# Nanobody design against a FAS1-like dehydratase domain

The target is a FAS1-like dehydratase domain-containing protein from Bacillaceae.

Target sequence: MIDKKWIGAKTDWIPITVTSKQIEQFCQTIDEKNPLYLDKHAAKKAGYEDILLPPTYPILFWQRLKIPWLIGDFTMIQSEQSFSYKQTLIANKRYHCQIDLKKLRTRGKQQFIVHRLSIVDKDKLAATSDTTMVLRYTEE

Starting nanobody, numbered sequentially along its chain: QVQLQESGGGLVQAGGSLRLSCAVSGITFWLSVFYWYRQAPGKQRELVAIIFPFGITNYADSAKGRFTISRDNTKNTVYLQMDNLKPEDTAVYYCNALLNGVSYWGQGTQVTVSS

Predicted structure:
Amino acid sequence: MIDKKWIGAKTDWIPITVTSKQIEQFCQTIDEKNPLYLDKHAAKKAGYEDILLPPTYPILFWQRLKIPWLIGDFTMIQSEQSFSYKQTLIANKRYHCQIDLKKLRTRGKQQFIVHRLSIVDKDKLAATSDTTMVLRYTEE
Amino acid sequence: QVQLQESGGGLVQAGGSLRLSCAVSGITFWLSVFYWYRQAPGKQRELVAIIFPFGITNYADSAKGRFTISRDNTKNTVYLQMDNLKPEDTAVYYCNALLNGVSYWGQGTQVTVSS
Repeated sequence: MIDKKWIGAKTDWIPITVTSKQIEQFCQTIDEKNPLYLDKHAAKKAGYEDILLPPTYPILFWQRLKIPWLIGDFTMIQSEQSFSYKQTLIANKRYHCQIDLKKLRTRGKQQFIVHRLSIVDKDKLAATSDTTMVLRYTEE
Repeated sequence: QVQLQESGGGLVQAGGSLRLSCAVSGITFWLSVFYWYRQAPGKQRELVAIIFPFGITNYADSAKGRFTISRDNTKNTVYLQMDNLKPEDTAVYYCNALLNGVSYWGQGTQVTVSS
């Protein structure tokens, strides 16, 4: 189980750059055809420096982070996510991301957890994503 | 070592149902993206369904409304429930996992739908 001492803990910040190729592959995977994600000329006409990341793309940033409190034998029995954007994320731009443990409540063999993924452009917040999780643990 | 092992294929009459399973080991299961692909003889491999971390799913048009992808984190197993099967669903079905840019494939399971 996650110890309540971890409430407020943060991962290291990691650099993230998403290439146009990665976005194209993701779009093929989800059958996304919006030219803002696929055509640099269309994105530039809309006022962006490059194609955009699809709004759900940051789910994949979780795979890049080491989360020291989220280890061991647990089962994720429920989850949901929300996203909040202060700026649109674009391809080939360097961002940094971090996850912090916002809330933790323990009830028997279950923990209710809120994590926040934060994405920054230098020192400016670009986006956040809150993930609510329910974890179940087996007895020792 | 990462292993994906499909099971649950077989012969079924049109209109029937099958449930495919993909048992997964050697990878961080809850963090992985899982796919079902299929390939009929002489055709290109095509996407059937995707399940992302945290339960977001997507389906190919041919699967929508008939197939359901799911994951059981207690058993490290991904499922494909296939209902109202048609002869054109006949193919080898492959489980695929994506984690940290690396893709892992199972050996496939044959599904044959008779008219």

All structures and binding effects here, however plausible, are computed rather than measured.

## CDR1 and CDR2 at the target's helices

The first candidate, P53G in CDR2, weakens the modelled interaction. The proline ring rests against target I59, whereas glycine makes no lasting contact. The loop loses nonpolar surface and probably some rigidity.

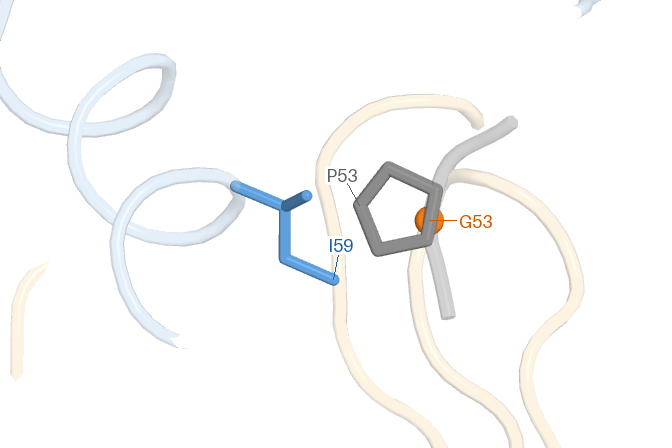
P53G beside target I59, with the old side chain gray, the new one orange and target residues blue. Only one of the repeated predictions is pictured each time, with dashes for its possible hydrogen bonds; the text goes by what most predictions agree on, which may be fewer bonds.

With L31W/F52I, the modelled interaction gets far weaker. In the incumbent, still the starting design, CDR1's L31 lies against target W62 and Q63, and CDR2's F52 against target F26, I30 and L60. The candidate cannot be placed reliably, so its contacts offer no explanation.

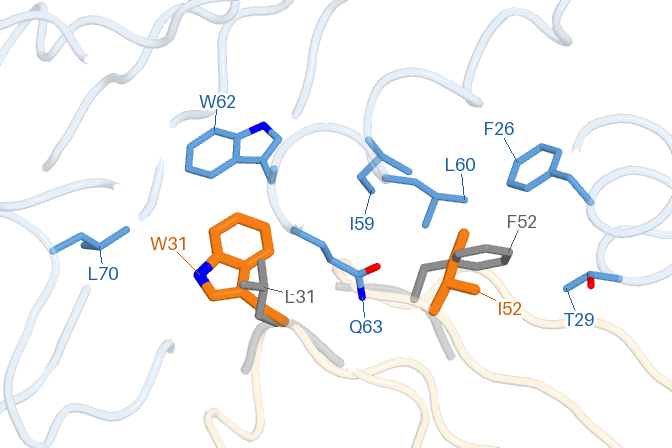
L31W/F52I among target residues including F26, L60, W62 and Q63.

## CDR3 and the start of CDR2

N100R/S103H, both in CDR3, strengthens the modelled interaction and becomes the incumbent. R100 keeps the backbone hydrogen bond to target Q63, adds a bond to that residue's backbone and lies against it. Neither residue at 103 contacts the target steadily here. Arginine seems the likelier contributor, though this pair cannot establish that.

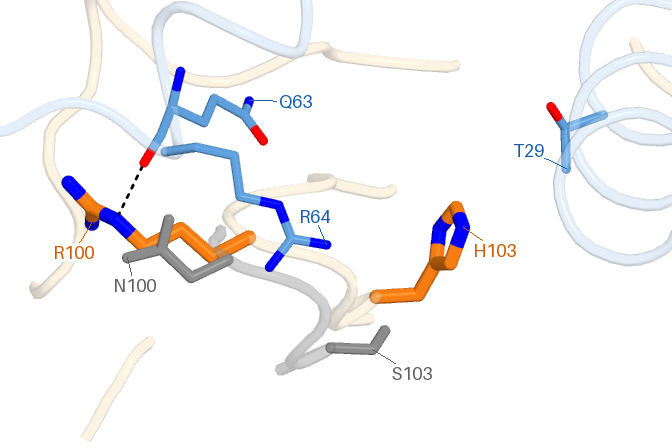
N100R/S103H with target T29, Q63 and R64.

I50F/F52T in CDR2 makes the modelled interaction much weaker. Position 50 meets target I30 either way, but threonine at 52 retains only target I59, giving up the ring's contacts with F26 and I30. A small polar residue probably covers this hydrophobic patch poorly.

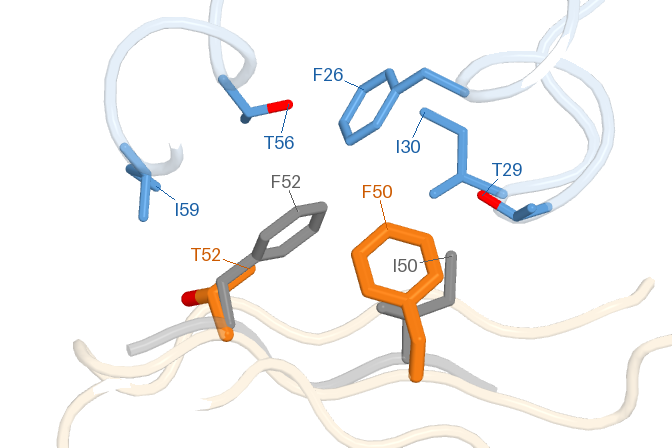
I50F/F52T near target F26, I30 and I59.

The modelled interaction weakens with L98D/R100N in CDR3. D98 loses the backbone hydrogen bond to target Q63 and only grazes it, while N100 gives up the bond to Q63's backbone. Either loss could matter, as could putting a charge in leucine's place.

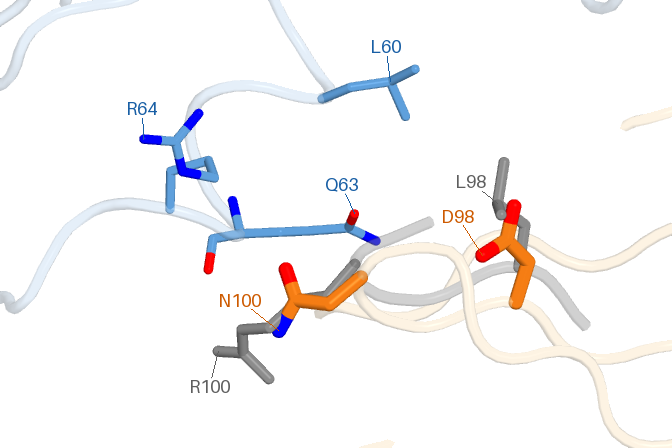
L98D/R100N with target L60, Q63 and R64.

R100Q alone also gives a weaker modelled interaction. Glutamine makes the same kinds of contact with target Q63 as arginine, so contacts do not explain the result. Arginine's length or positive charge may contribute.

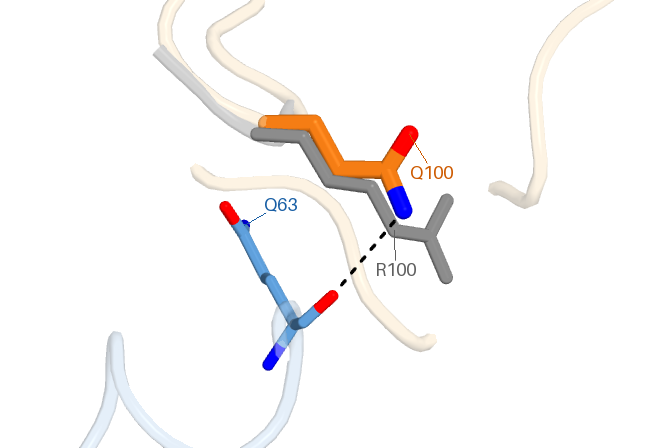
R100Q beside target Q63.

I50L strengthens the modelled interaction and is carried forward alongside N100R/S103H. Both isomers touch target I30. Leucine branches farther from the backbone and may fit this spot more comfortably, although the contact partner is unchanged.

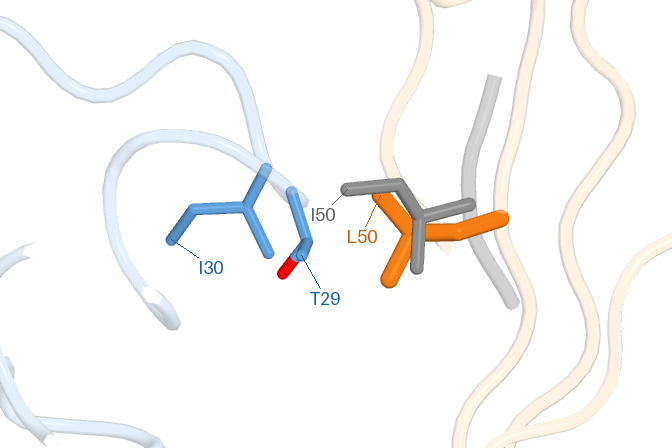
I50L beside target T29 and I30.

## Target Q63 and the neighboring strands

S32Y/L99F leaves the modelled interaction weaker than the new incumbent's. Position 32 in CDR1 still only brushes target Q63, and position 99 in CDR3 still leans on it, but binder L31 no longer nestles against it. The added rings may crowd the loops there.

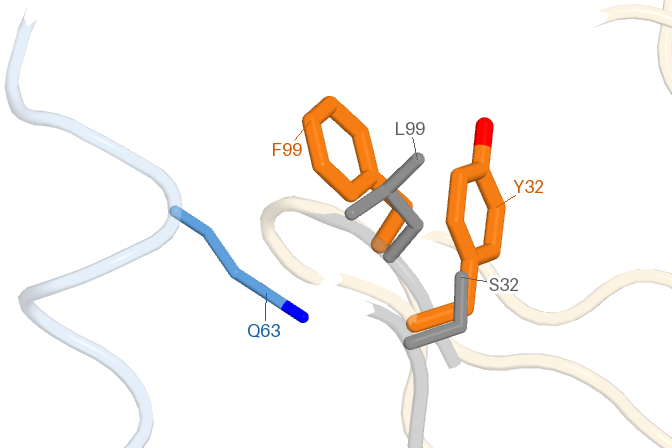
S32Y/L99F around target Q63.

For F54H/L98F, the modelled interaction is far weaker. The incumbent's F54, in CDR2, sits in a pocket formed by target W62 and the strand residues M76, S79, Q81, T131 and M133, with its backbone hydrogen-bonded to S79. No dependable binding arrangement emerges for the candidate. Histidine may be too polar for the pocket, but the added bulk at 98 could also be responsible.

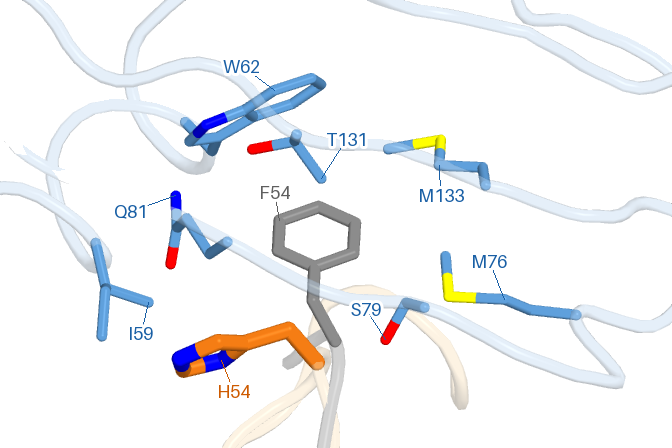
F54H with target residues including W62, M76, S79 and M133.

F54L/R100I likewise weakens the modelled interaction greatly. It removes the ring from the pocket and the arginine from beside target Q63. Leucine may fill the pocket less well, but the nanobody's placement is uncertain and the two effects cannot be separated.

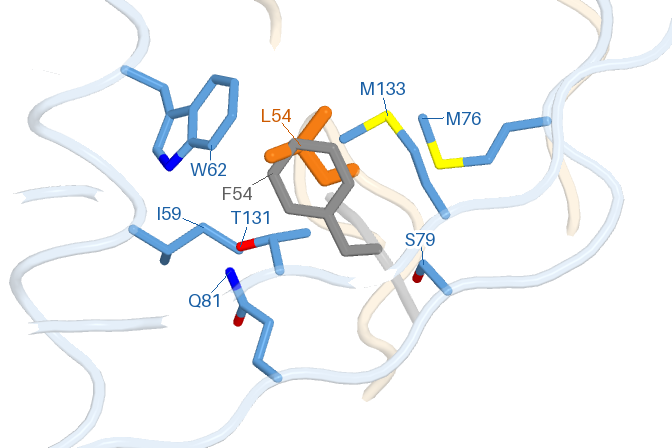
F54L near target W62, M76, Q81 and M133.

N58S/R100N yields a weaker modelled interaction. In CDR2, S58 touches target I30 but lacks asparagine's hydrogen bond to its backbone. N100 holds target Q63 only through its own backbone, so both sites give something up.

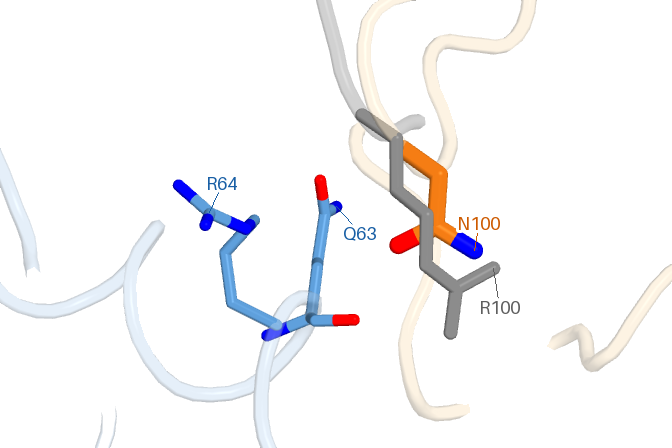
R100N beside target Q63 and R64.

With F54Y alone, the modelled interaction gets far weaker. Tyrosine adds just a hydroxyl to the ring lodged among target W62, M76 and M133, yet the complex can no longer be modelled with confidence. This suggests a snug pocket that prefers phenylalanine's exact shape and nonpolar character.

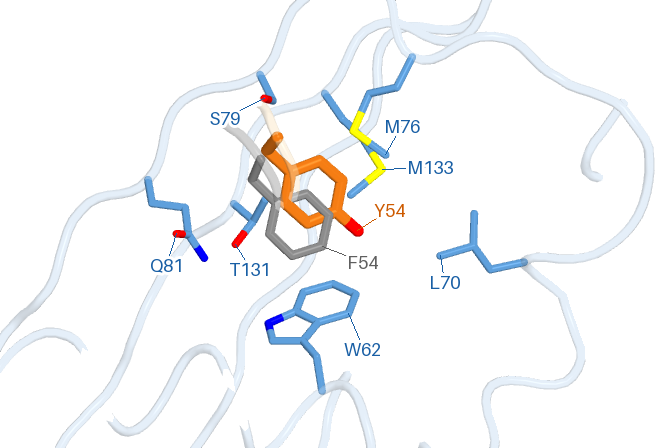
F54Y laid onto the incumbent's pose, among target residues including W62, L70, M76 and M133.

## The loops facing target I30, W62 and Q63

L99T weakens the modelled interaction. Leucine lies along target Q63, while the shorter threonine hardly reaches it, suggesting that this CDR3 position needs some length.

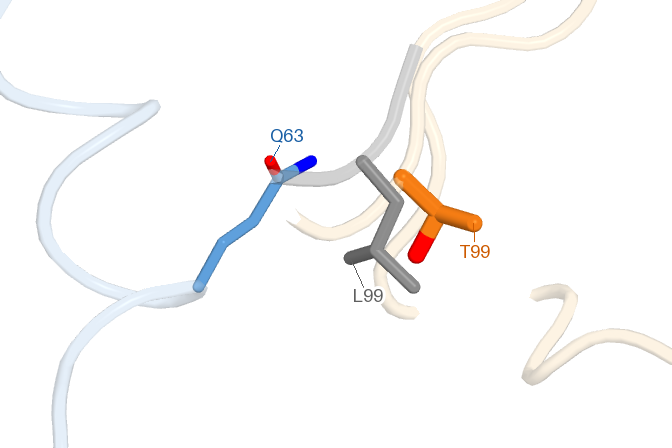
L99T beside target Q63.

The modelled interaction grows stronger with N58M/L99M, and both changes join the incumbent. M58 trades a hydrogen bond to the backbone of target I30 for nonpolar contact with that residue. M99 stays against target Q63, and binder L98 now reaches target L60. Flexible methionines may let the loops settle closer, though neither is tested alone.

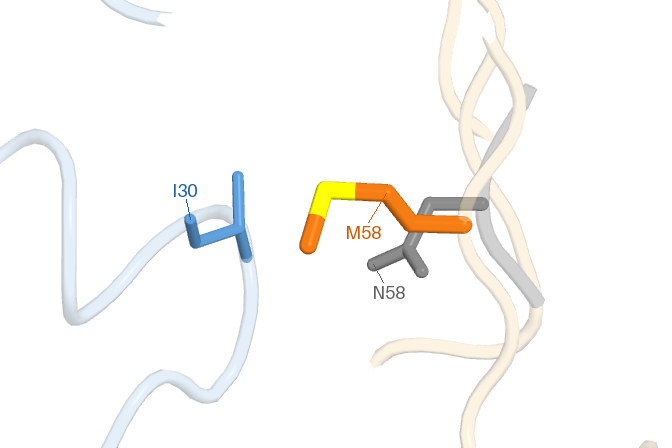
N58M beside target I30.

L31S/F52L sharply weakens the modelled interaction. S31 keeps its backbone hydrogen bond to target Q63 but loses leucine's close fit against W62 and Q63. Where F52 covers target F26, T56 and I59, L52 merely skims F26 and L60. Binder I56 and L98 also part from target F83 and L60, respectively, suggesting wider loosening.

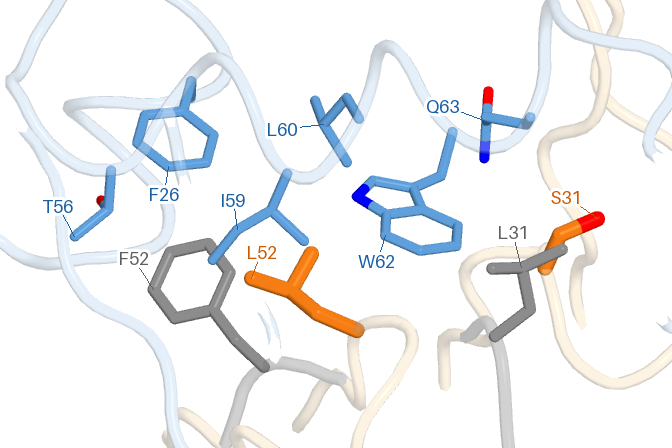
L31S/F52L among target F26, T56, I59, L60, W62 and Q63.

L31Q by itself makes the modelled interaction much weaker. Glutamine keeps the contacts with target Q63 and gains a hydrogen bond to the backbone of W62, but loses leucine's nonpolar contact with that tryptophan. The contacts with target F83 and L60 again disappear. An extra hydrogen bond apparently cannot replace hydrophobic fit here.

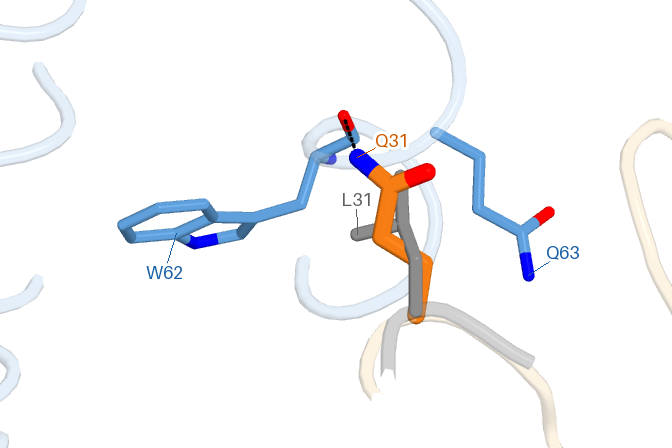
L31Q beside target W62 and Q63.

S32A/R100N leaves the modelled interaction about the same, and the incumbent stays. Position 32 remains at the fringe of target Q63, while N100 retains only its backbone hydrogen bond to it. The contacts do not explain why losing arginine is tolerated here; alanine may compensate, or arginine may matter less alongside the methionines.

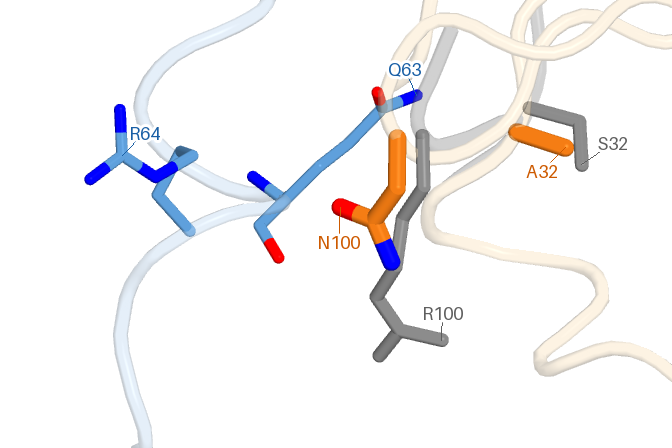
S32A/R100N with target Q63 and R64.

Under F54Y/L98W, the modelled interaction becomes far weaker. The changes enlarge the pocket residue and the leucine that meets target L60, and no trustworthy placement results. F54Y alone already has this effect, so little can be inferred about tryptophan.

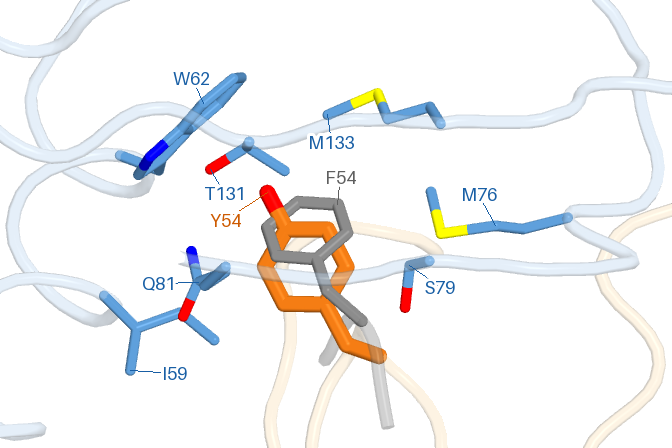
F54Y near target I59, W62, M76 and M133.

## The whole interface

The best design carries I50L/N58M/L99M/N100R/S103H. Its modelled interaction is far stronger than the starting design's, and its interface is predicted with confidence.

Final sequence: QVQLQESGGGLVQAGGSLRLSCAVSGITFWLSVFYWYRQAPGKQRELVALIFPFGITMYADSAKGRFTISRDNTKNTVYLQMDNLKPEDTAVYYCNALMRGVHYWGQGTQVTVSS

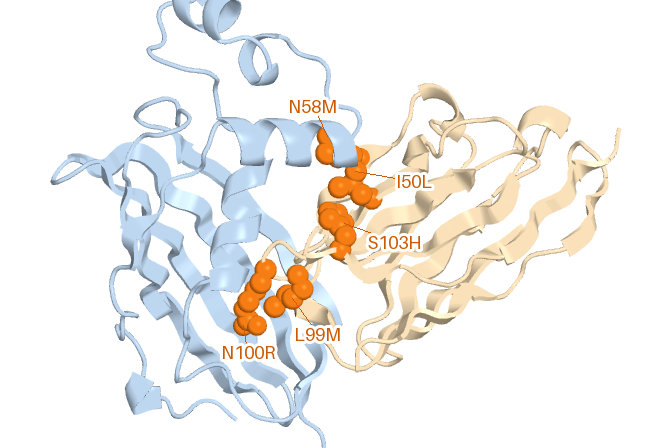
The final complex, with the target pale blue, the binder pale orange and side chains that differ from the start as orange spheres.

The predictions favor keeping a hydrophobic core on the binder: F54 in the pocket by target W62, M76 and M133, L31 against target W62 and Q63, and P53 on target I59. Single changes support each of these. An aromatic F52 over target F26 and I59 also appears important, though it is only ever changed in pairs. Binder W30, against target W62, L70, F74 and M76, is untested.

Around that core, the predictions favor aliphatic side chains facing target I30, namely L50 and M58, the latter introduced together with M99. At target Q63, they favor backbone hydrogen bonds from binder positions 31, 98 and 100, with a long, flexible nonpolar residue at 99. Arginine is preferred to glutamine at 100, although asparagine is tolerated in one combination. H103 touches target T29 in the final model, but its own contribution is unknown.

The predicted liabilities are any tested departure from phenylalanine at 54, glycine at 53, a polar residue at 31 and threonine at 99. Paired changes also argue, less directly, against shrinking 52, replacing L98 or adding rings at 32 and 99.